Q: An aspartate sits in a loop between helices of this target, a GTP-binding protein from Pseudomonadota, or possibly one domain of it. Numbering is sequential along each chain.

The target is: MTLDPHDLTHEFPAQADKIHALKADNAHFQKLAQRYEELNKEVVQIEEGVHAADDLHLETLKKERLQLKDQIVALLAA

The starting antibody Fv is: VH: EVQLQQSGPELVKPGASVKMSCKASGYTFTDSNINWVKQSHGKSLEWIGRIFPKYNLVFYNQKFKGKATLTVDKSSRTAHMELRSLTSADSALYFCVRKHLLDDELEVYWGQGTTVTVSS VL: DILLTQSPAILSVSPGERVSFSCRASQSVFDDLHWYQQRTNGSPRLVIKYANQLASGIPSRFSGSGSGTDFTLSINSVESEDIADYYCQQGVLSPYTFGGGTKLEIK

The two are predicted to dock like this:
């Protein structure tokens, strides 16, 4: 199992407690966090050569991940 | 069974502060947010904020920052809300609300409410 | 802030009729829209969660639909116990705003 450098708490270490509190009653946040972590694992597996993907597919996954990160940042700021 | 028991009605003068309580039972107090909701005389509902007891972590509606202060006492499983600098606009019914999401199941329990009347 | 607009302000129907409550959001709340019932002198009670899921203990005559910005609560055969105020609330973005409410009256 490769270490996931884009895990949500690794991206926002100072806000780990807030992430836990939001996951406790915000289903939208919970879904965003789950999808972000899934995309992050897939991107890491492609970049480490565990999964095959062409450059367009990888770029598409990275764009989606960035969009999710922006939405997560907005919820953490509120 | 989950229960939220709120403190009794408050009659207070303008400019004063009031602190109300919400005693929780029937669940693990530290695992759920306690939310606070204001209901004005016209029946409108406003979310004030929430506190996550495990970390004593508070999220406020910006409208109520400076007006409301949310705290918890873990040993007595009690949440508190203090309202300061009271005006007639603060006269309302105030609820505490436990919201809990587990495996995509949402459970919501409301206290009975605490009436605050601000009289001149 | 996400504004939730409920209409109409008052619904007046006879027992056994179908009734529908409208809630419109100023921006998408996805499916994170919940409906509460509040009887006179009572606390709000969750009736529909996540737009269309029946809450525990709520009679099957209640249903919900919609996503994004337009949501509907329905009661397919109104009973006298359904006399109450009904509120929608979004759970996606702080502050977690409520609609202004719709009062259900029975003729």
């Amino acid at each position: 199992m490769t270490l996931d450098p884009h895990d949500l708490t690794h991206e926002f270490p100072a806000q780990a407690d807030k992430i836990h509190a939001l996951k406790a009653d915000n289903a939208h946040f919970q879904k965003l966090a789950q999808r972000y972590e899934e995309l992050n694992k897939e991107v890491v597996q492609i970049e480490e050569g565990v999964h095959a993907a062409d450059d367009l597919h990888l770029e598409t996954l990275k764009k989606e991940r960035l969009q999710l990160k922006d939405q997560i940042v907005a919820l953490l700021a509120a | 069974e989950v229960q939220l028991q709120q403190s009794g009605p408050e009659l207070v003068k303008p400019g004063a502060s009031v602190k109300m309580s919400c005693k929780a039972s029937g669940y693990t107090f530290t695992d759920s947010n306690i939310n606070w909701v204001k209901q004005s005389h016209g029946k409108s509902l406003e979310w004030i904020g929430r506190i996550f007891p495990k970390y004593n972590l508070v999220f406020y509606n910006q409208k109520f920052k400076g007006k409301a202060t949310l705290t918890v006492d873990k040993s007595s499983r009690t949440a508190h809300m203090e309202l300061r600098s009271l005006t007639s606009a603060d006269s309302a019914l105030y609820f505490c609300v436990r919201k809990h999401l587990l495996d995509d199941e949402l459970e919501v329990y409301w206290g009975q409410g605490t009436t605050v009347t601000v009289s001149s | 802030d996400i504004l939730l607009t409920q209409s109409p302000a008052i619904l007046s129907v006879s027992p056994g009729e179908r009734v529908s409550f409208s809630c419109r959001a100023s921006q998408s709340v996805f499916d994170d829209l919940h409906w509460y019932q509040q009887r006179t002198n009572g606390s709000p009670r969750l009736v529909i969660k996540y737009a269309n899921q029946l809450a525990s203990g709520i009679p099957s005559r209640f249903s919900g639909s919609g996503s994004g910005t337009d949501f509907t609560l329905s009661i397919n055969s109104v009973e006298s116990e359904d006399i109450a105020d009904y509120y929608c609330q979004q759970g996606v973005l702080s502050p977690y705003t409520f609609g202004g409410g719709t009062k259900l009256e029975i003729k």

How do they meet?

A: Every structure and binding change here is a computed prediction, not an observation. The target's Asp25 forms a salt bridge with VH Arg50 and a hydrogen bond with VH Asn33. VH also covers the preceding helix, and VL the following one. This design is the first template.

Q: What happens with VH tyrosine 55 to arginine and VH leucine 101 to methionine?

A: Predicted affinity is far lower, with no reliable pose. In the template, Tyr55 lies against the target's Asp17 and His20, and Leu101 against its Asp25, Ala27 and Gln30. Either replacement could loosen that fit.

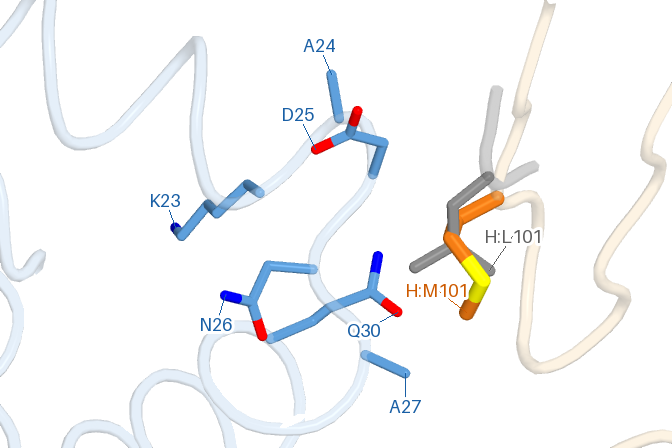
VH leucine 101 to methionine beside target Ala24, Asp25, Ala27 and Gln30, with the old side chain gray, the new orange and the target blue. Throughout, dashed lines are the polar contacts of just the one model drawn; only those that persist from model to model count as bonds in the text.

Q: And VH arginine 50 to aspartate with VL valine 92 to leucine?

A: Computed binding goes down, and the pose is uncertain. Aspartate would replace the salt bridge to target Asp25 with like charges, though altering Val92's contact with target His28 may also matter.

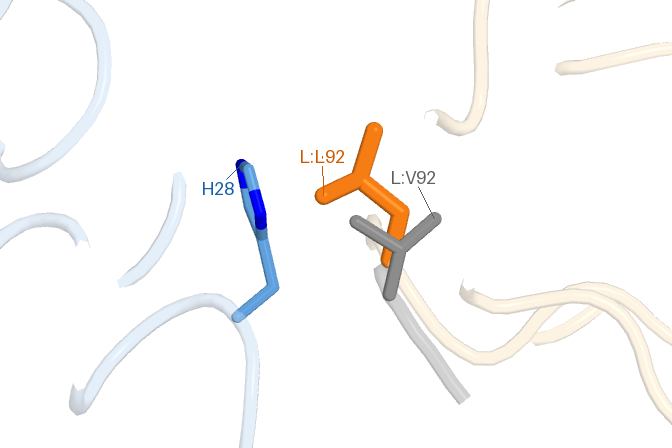
VL valine 92 to leucine beside target His28.

Q: VH asparagine 33 to tryptophan, with VH tyrosine 55 to arginine?

A: The design is far inferior by the score and has no dependable pose. Asn33 hydrogen-bonds to target Asp25 and the Ala21 backbone, where tryptophan may be too bulky. Tyr55's ring is also gone.

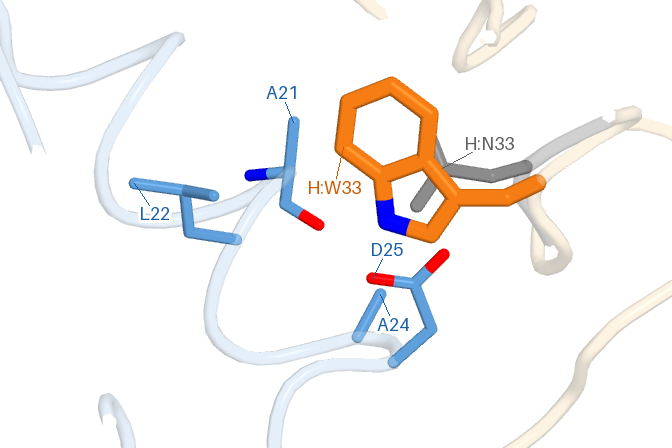
VH asparagine 33 to tryptophan, overlaid on the template pose near target Ala21 and Asp25.

Q: What about VH aspartate 31 to asparagine, arginine 50 to methionine and lysine 99 to serine?

A: Predicted affinity is lower. No pose is trustworthy, but Asp31 and Lys99 only graze the target in the template, so losing Arg50's salt bridge is the likelier cause.

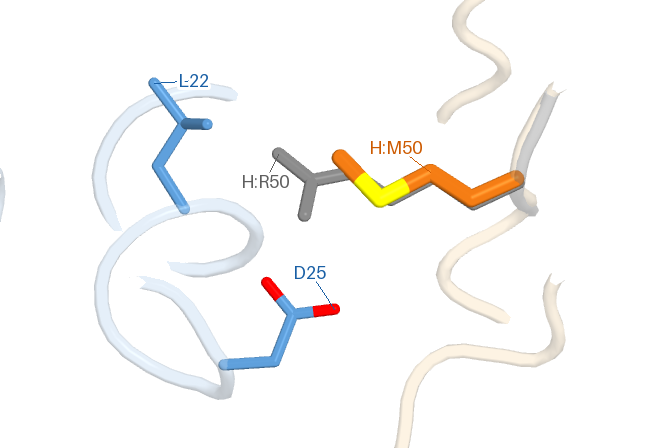
VH arginine 50 to methionine, overlaid on the template pose near target Leu22 and Asp25.

Q: VH lysine 54 to arginine, VH leucine 101 to threonine and VL tyrosine 50 to asparagine?

A: Computed binding is about level, so the template stays. Arg54 loses target His20, and Asn50 only brushes target Ala27. Thr101 keeps the backbone bond to target Ala24 and adds one to Gln30, while VL Asp32 engages target His28, perhaps compensating.

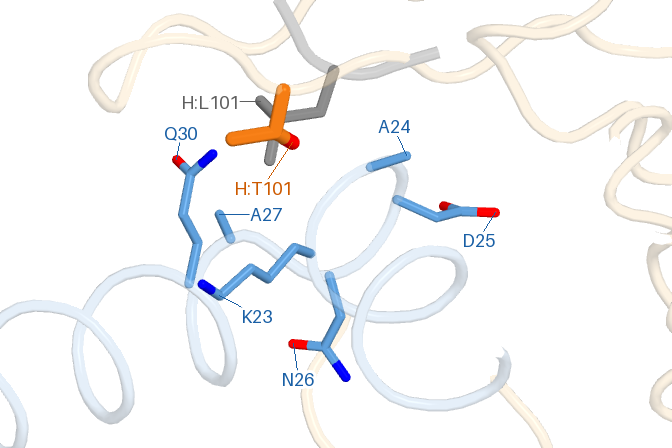
VH leucine 101 to threonine beside target Ala24, Ala27 and Gln30.

Q: VH aspartate 31 to tyrosine with VH asparagine 33 to glutamate?

A: Predicted affinity is much lower, and the pose is unresolved. Asp31 has little contact to lose, but Glu33 would put a negative charge where asparagine bonds to target Asp25, probably repelling it.

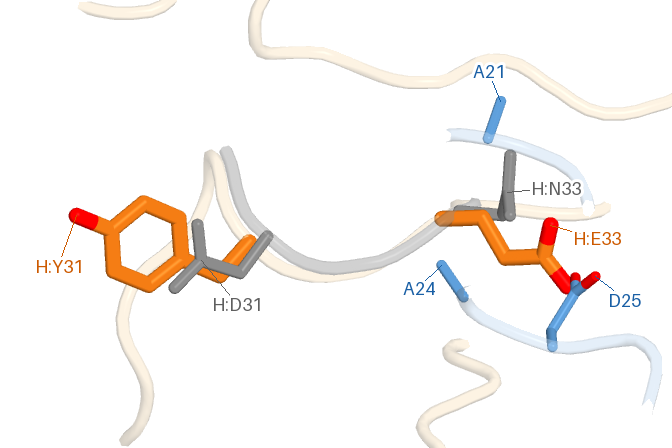
VH asparagine 33 to glutamate and aspartate 31 to tyrosine, overlaid on the template pose near target Ala21, Ala24 and Asp25.

Q: How about VH phenylalanine 52 to leucine, VL aspartate 32 to tyrosine and VL tyrosine 50 to asparagine?

A: Computed binding goes down sharply, without a convincing pose. Phe52 covers target His20, Ala21 and Ala24, a patch leucine may fill poorly. Tyr32 could also crowd the target near His28.

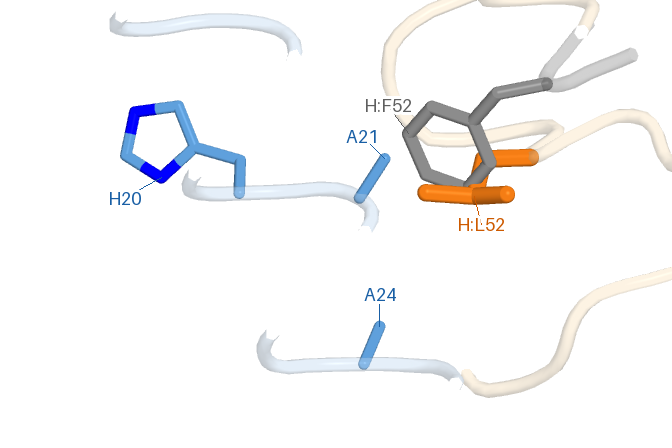
VH phenylalanine 52 to leucine beside target His20, Ala21 and Ala24.

Q: VH aspartate 31 to glutamate, VH asparagine 33 to histidine and VL phenylalanine 30 to histidine?

A: This design is superior by the score and becomes the template. The longer Glu31 reaches target His20 with a hydrogen bond. His33 loses the hydrogen bond to target Asp25 but keeps the one to Ala21, and rests against both and Ala24. VL His30 still meets target His28, and VH Lys99 gains a salt bridge to target Asp25. The credit cannot be divided.

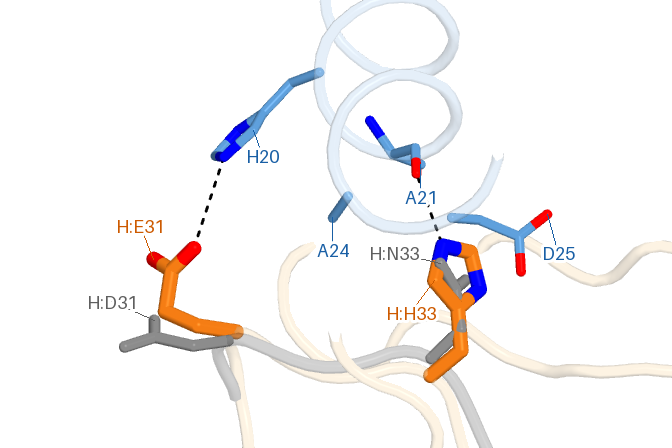
VH asparagine 33 to histidine and aspartate 31 to glutamate beside target His20, Ala21, Ala24 and Asp25.

Q: VH tyrosine 55 to tryptophan with VL aspartate 32 to valine?

A: Predicted affinity is far lower, with no settled pose. Tryptophan is aromatic but bigger, and lacks tyrosine's hydroxyl for bonding to target His20. Val32 also removes a polar group near target Asn26.

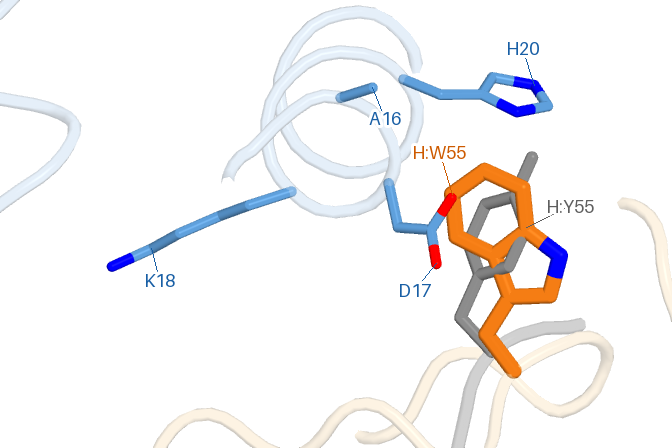
VH tyrosine 55 to tryptophan, overlaid on the template pose near target Asp17 and His20.

Q: VH valine 108 to isoleucine, with VL histidine 30 to phenylalanine?

A: Computed binding goes up, and both edits carry forward. The restored Phe30 lies against target His28 as histidine does, and neither residue at 108 makes lasting contact, so the contacts leave the gain unexplained.

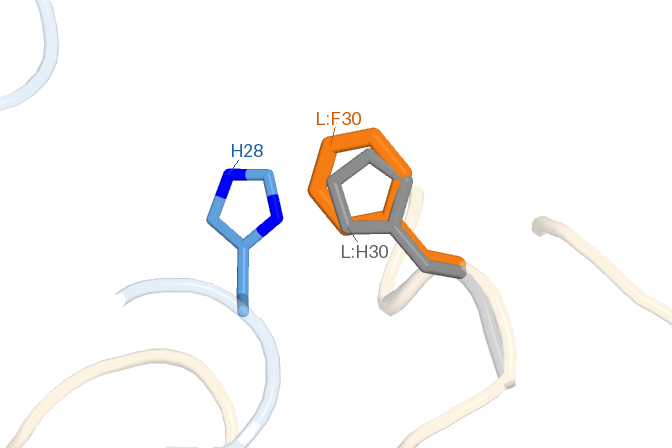
VL histidine 30 to phenylalanine beside target His28.

Q: VH aspartate 103 to asparagine and VL aspartate 32 to threonine?

A: The result is inferior by the score. Position 103 grazes target Gln30 either way. Thr32 brushes only target His28, whereas aspartate also reaches Asn26 and Ala27, and VH Leu101 loses target Asn26. The fit around the loop may be looser.

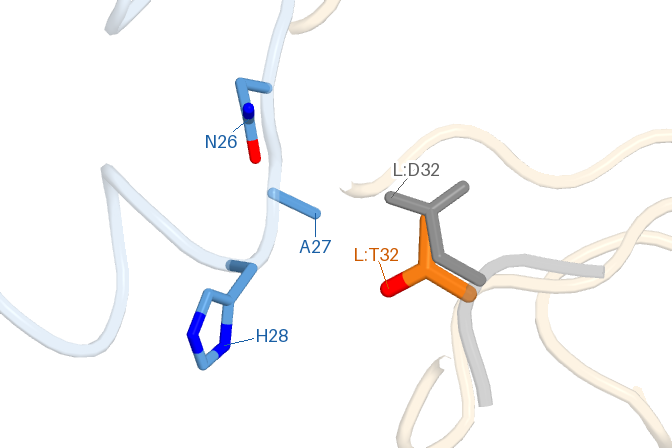
VL aspartate 32 to threonine beside target Asn26, Ala27 and His28.

Q: VH histidine 100 to arginine with VL tyrosine 50 to phenylalanine?

A: Predicted affinity is higher, making this the template. Arg100 gives up a faint contact with target Ala24. Phe50 still covers target Ala27, whose methyl group needs no hydroxyl partner, but no new contact accounts for the gain.

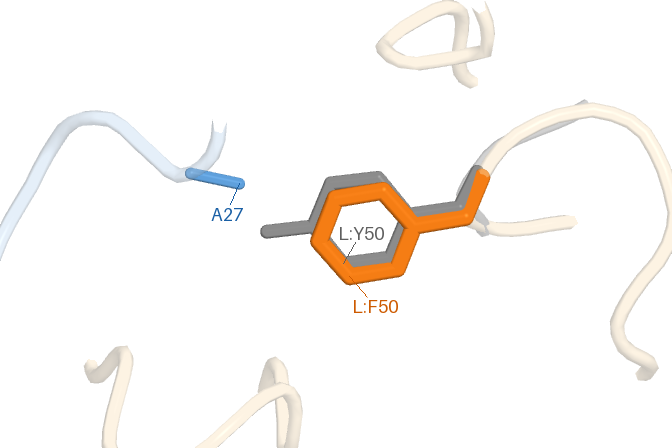
VL tyrosine 50 to phenylalanine beside target Ala27.

Q: VH arginine 50 to leucine, VH tyrosine 55 to histidine and VL phenylalanine 50 to tyrosine?

A: Computed binding goes down steeply, and no pose is reliable. Leucine cannot form a salt bridge with target Asp25, and histidine may not span target Asp17 and His20. The VL edit undoes part of the previous change.

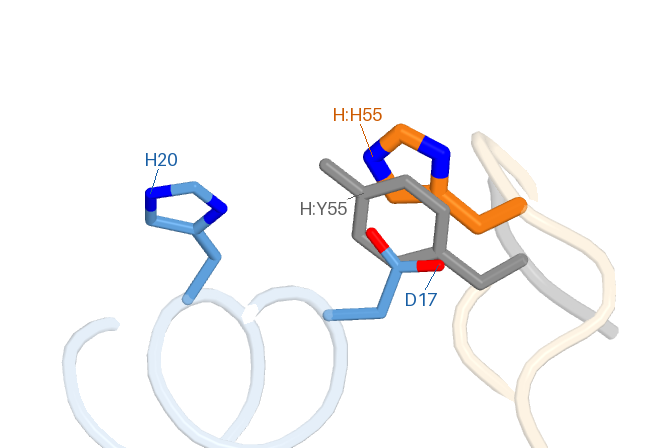
VH tyrosine 55 to histidine beside target Asp17 and His20.

Q: VH glutamate 31 to tryptophan, VH phenylalanine 52 to asparagine and VL phenylalanine 50 to valine?

A: By the score this is far inferior, with an uncertain pose. The rings covering target Ala21, Ala24 and Ala27 disappear, probably costing nonpolar packing, while tryptophan adds bulk near target His20.

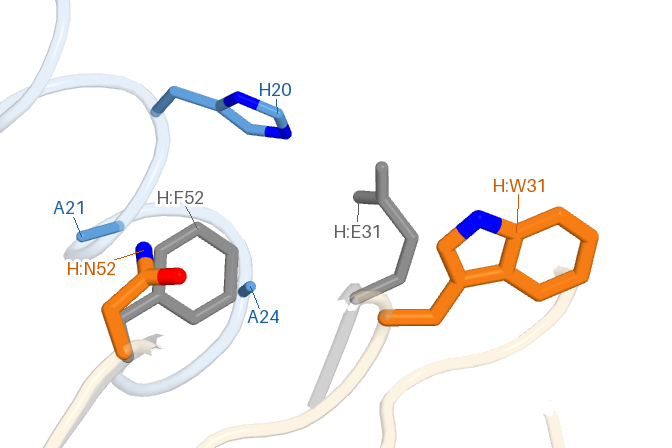
VH phenylalanine 52 to asparagine and glutamate 31 to tryptophan, overlaid on the template pose near target His20, Ala21 and Ala24.

Q: VH glutamate 107 to tyrosine and VL glycine 91 to leucine?

A: Predicted affinity is essentially unchanged, and the template stays. Position 107 makes no steady contact, and 91 still just grazes target Asn26. VL Tyr96 gains a hydrogen bond to that asparagine, perhaps offset by VH Phe52 losing target His20 and VH Phe59 losing target Ala21.

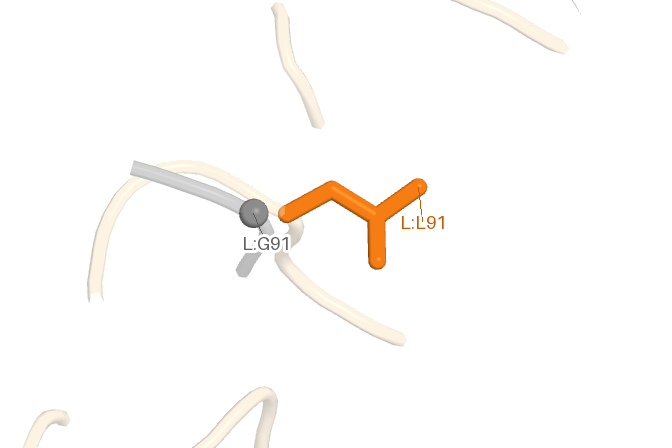
VL glycine 91 to leucine, with no target residue close enough to draw.

Q: VH tyrosine 55 to arginine, VH leucine 101 to tyrosine and VL aspartate 32 to leucine?

A: Computed binding goes far down, leaving no credible pose. Leu101 nestles against the target from Ala24 to Ala27, where tyrosine may not fit. The other edits remove Tyr55's ring and a polar group near the loop.

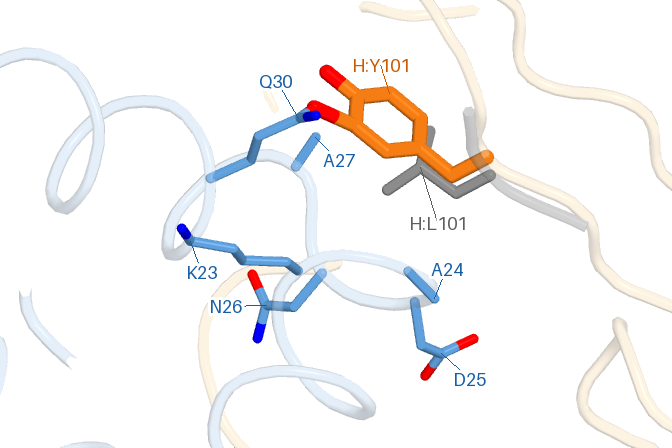
VH leucine 101 to tyrosine beside target Ala24 through Ala27 and Gln30.

Q: VH arginine 50 to histidine, lysine 54 to leucine and tyrosine 55 to asparagine?

A: Predicted affinity is lower. His50 touches target Asp25 without a salt bridge. Leu54 hardly reaches target His20, and Asn55 leaves it while bonding to the target's Asp17 backbone. VH His33 also loses its bond to target Ala21. These shorter side chains seem to lack the reach.

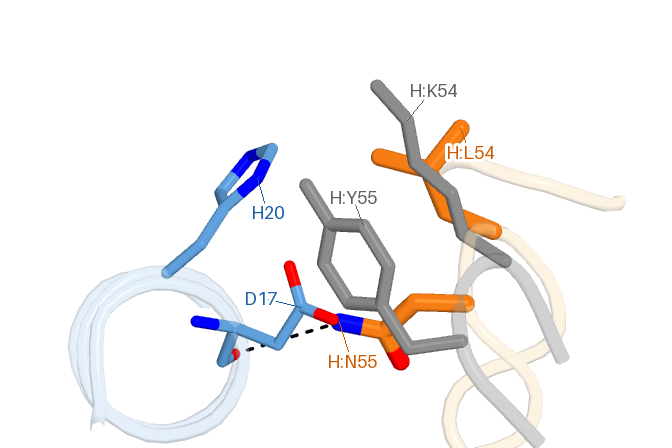
VH tyrosine 55 to asparagine and lysine 54 to leucine beside target Asp17 and His20.

Q: VH lysine 99 to threonine, VL aspartate 32 to serine and VL glycine 91 to leucine?

A: The design is superior by the score and becomes the template. Thr99 gives up lysine's salt bridge and backbone hydrogen bond to target Asp25, while Ser32 and Leu91 touch the target only lightly. These contacts do not explain the gain, though VH Arg50 keeps its salt bridge.

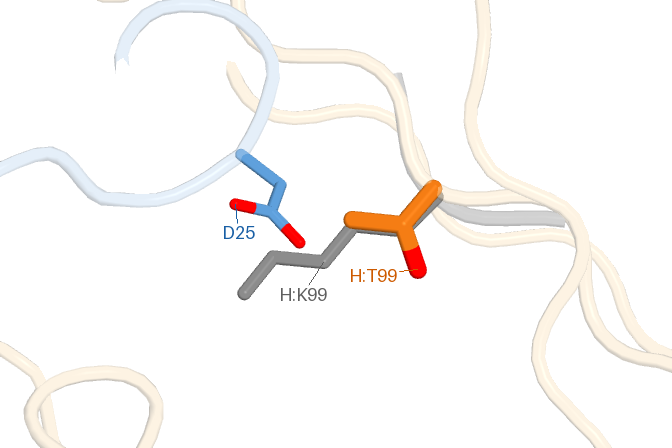
VH lysine 99 to threonine beside target Asp25.

Q: Which design is best overall?

A: That last one, with far higher predicted affinity than the start and a moderately confident interface. It carries VH Glu31, His33, Thr99, Arg100 and Ile108, and VL Ser32, Phe50 and Leu91.

Its sequence is: VH: EVQLQQSGPELVKPGASVKMSCKASGYTFTESHINWVKQSHGKSLEWIGRIFPKYNLVFYNQKFKGKATLTVDKSSRTAHMELRSLTSADSALYFCVRTRLLDDELEIYWGQGTTVTVSS VL: DILLTQSPAILSVSPGERVSFSCRASQSVFDSLHWYQQRTNGSPRLVIKFANQLASGIPSRFSGSGSGTDFTLSINSVESEDIADYYCQQLVLSPYTFGGGTKLEIK

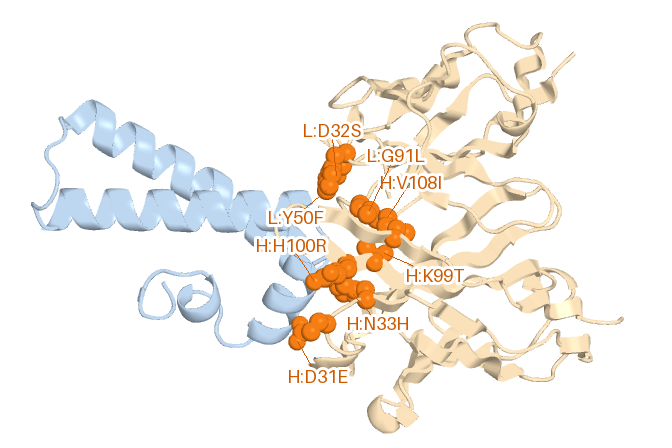
The final complex, with the target pale blue, the binder pale orange and side chains differing from the start as orange spheres.

Q: What does this target want from a binder?

A: Edits come in groups, so each preference is an inference. The predictions favor surrounding target Asp25 with arginine at VH 50, histidine at VH 33 and tyrosine at VL 96. A second positive charge at VH 99 appears dispensable.

On the preceding helix they favor VH Phe52 and Tyr55, with VH Glu31 reaching target His20. Across the loop and following helix they favor VH Leu101, though threonine seems tolerated, phenylalanines at VL 30 and 50, and VL Asp31 opposite target Lys31.

They argue against acids facing target Asp25, tryptophan at VH 33, and large or nonpolar residues at VL 32. Every design that replaces VH Arg50, Phe52 or Tyr55 has lower predicted affinity.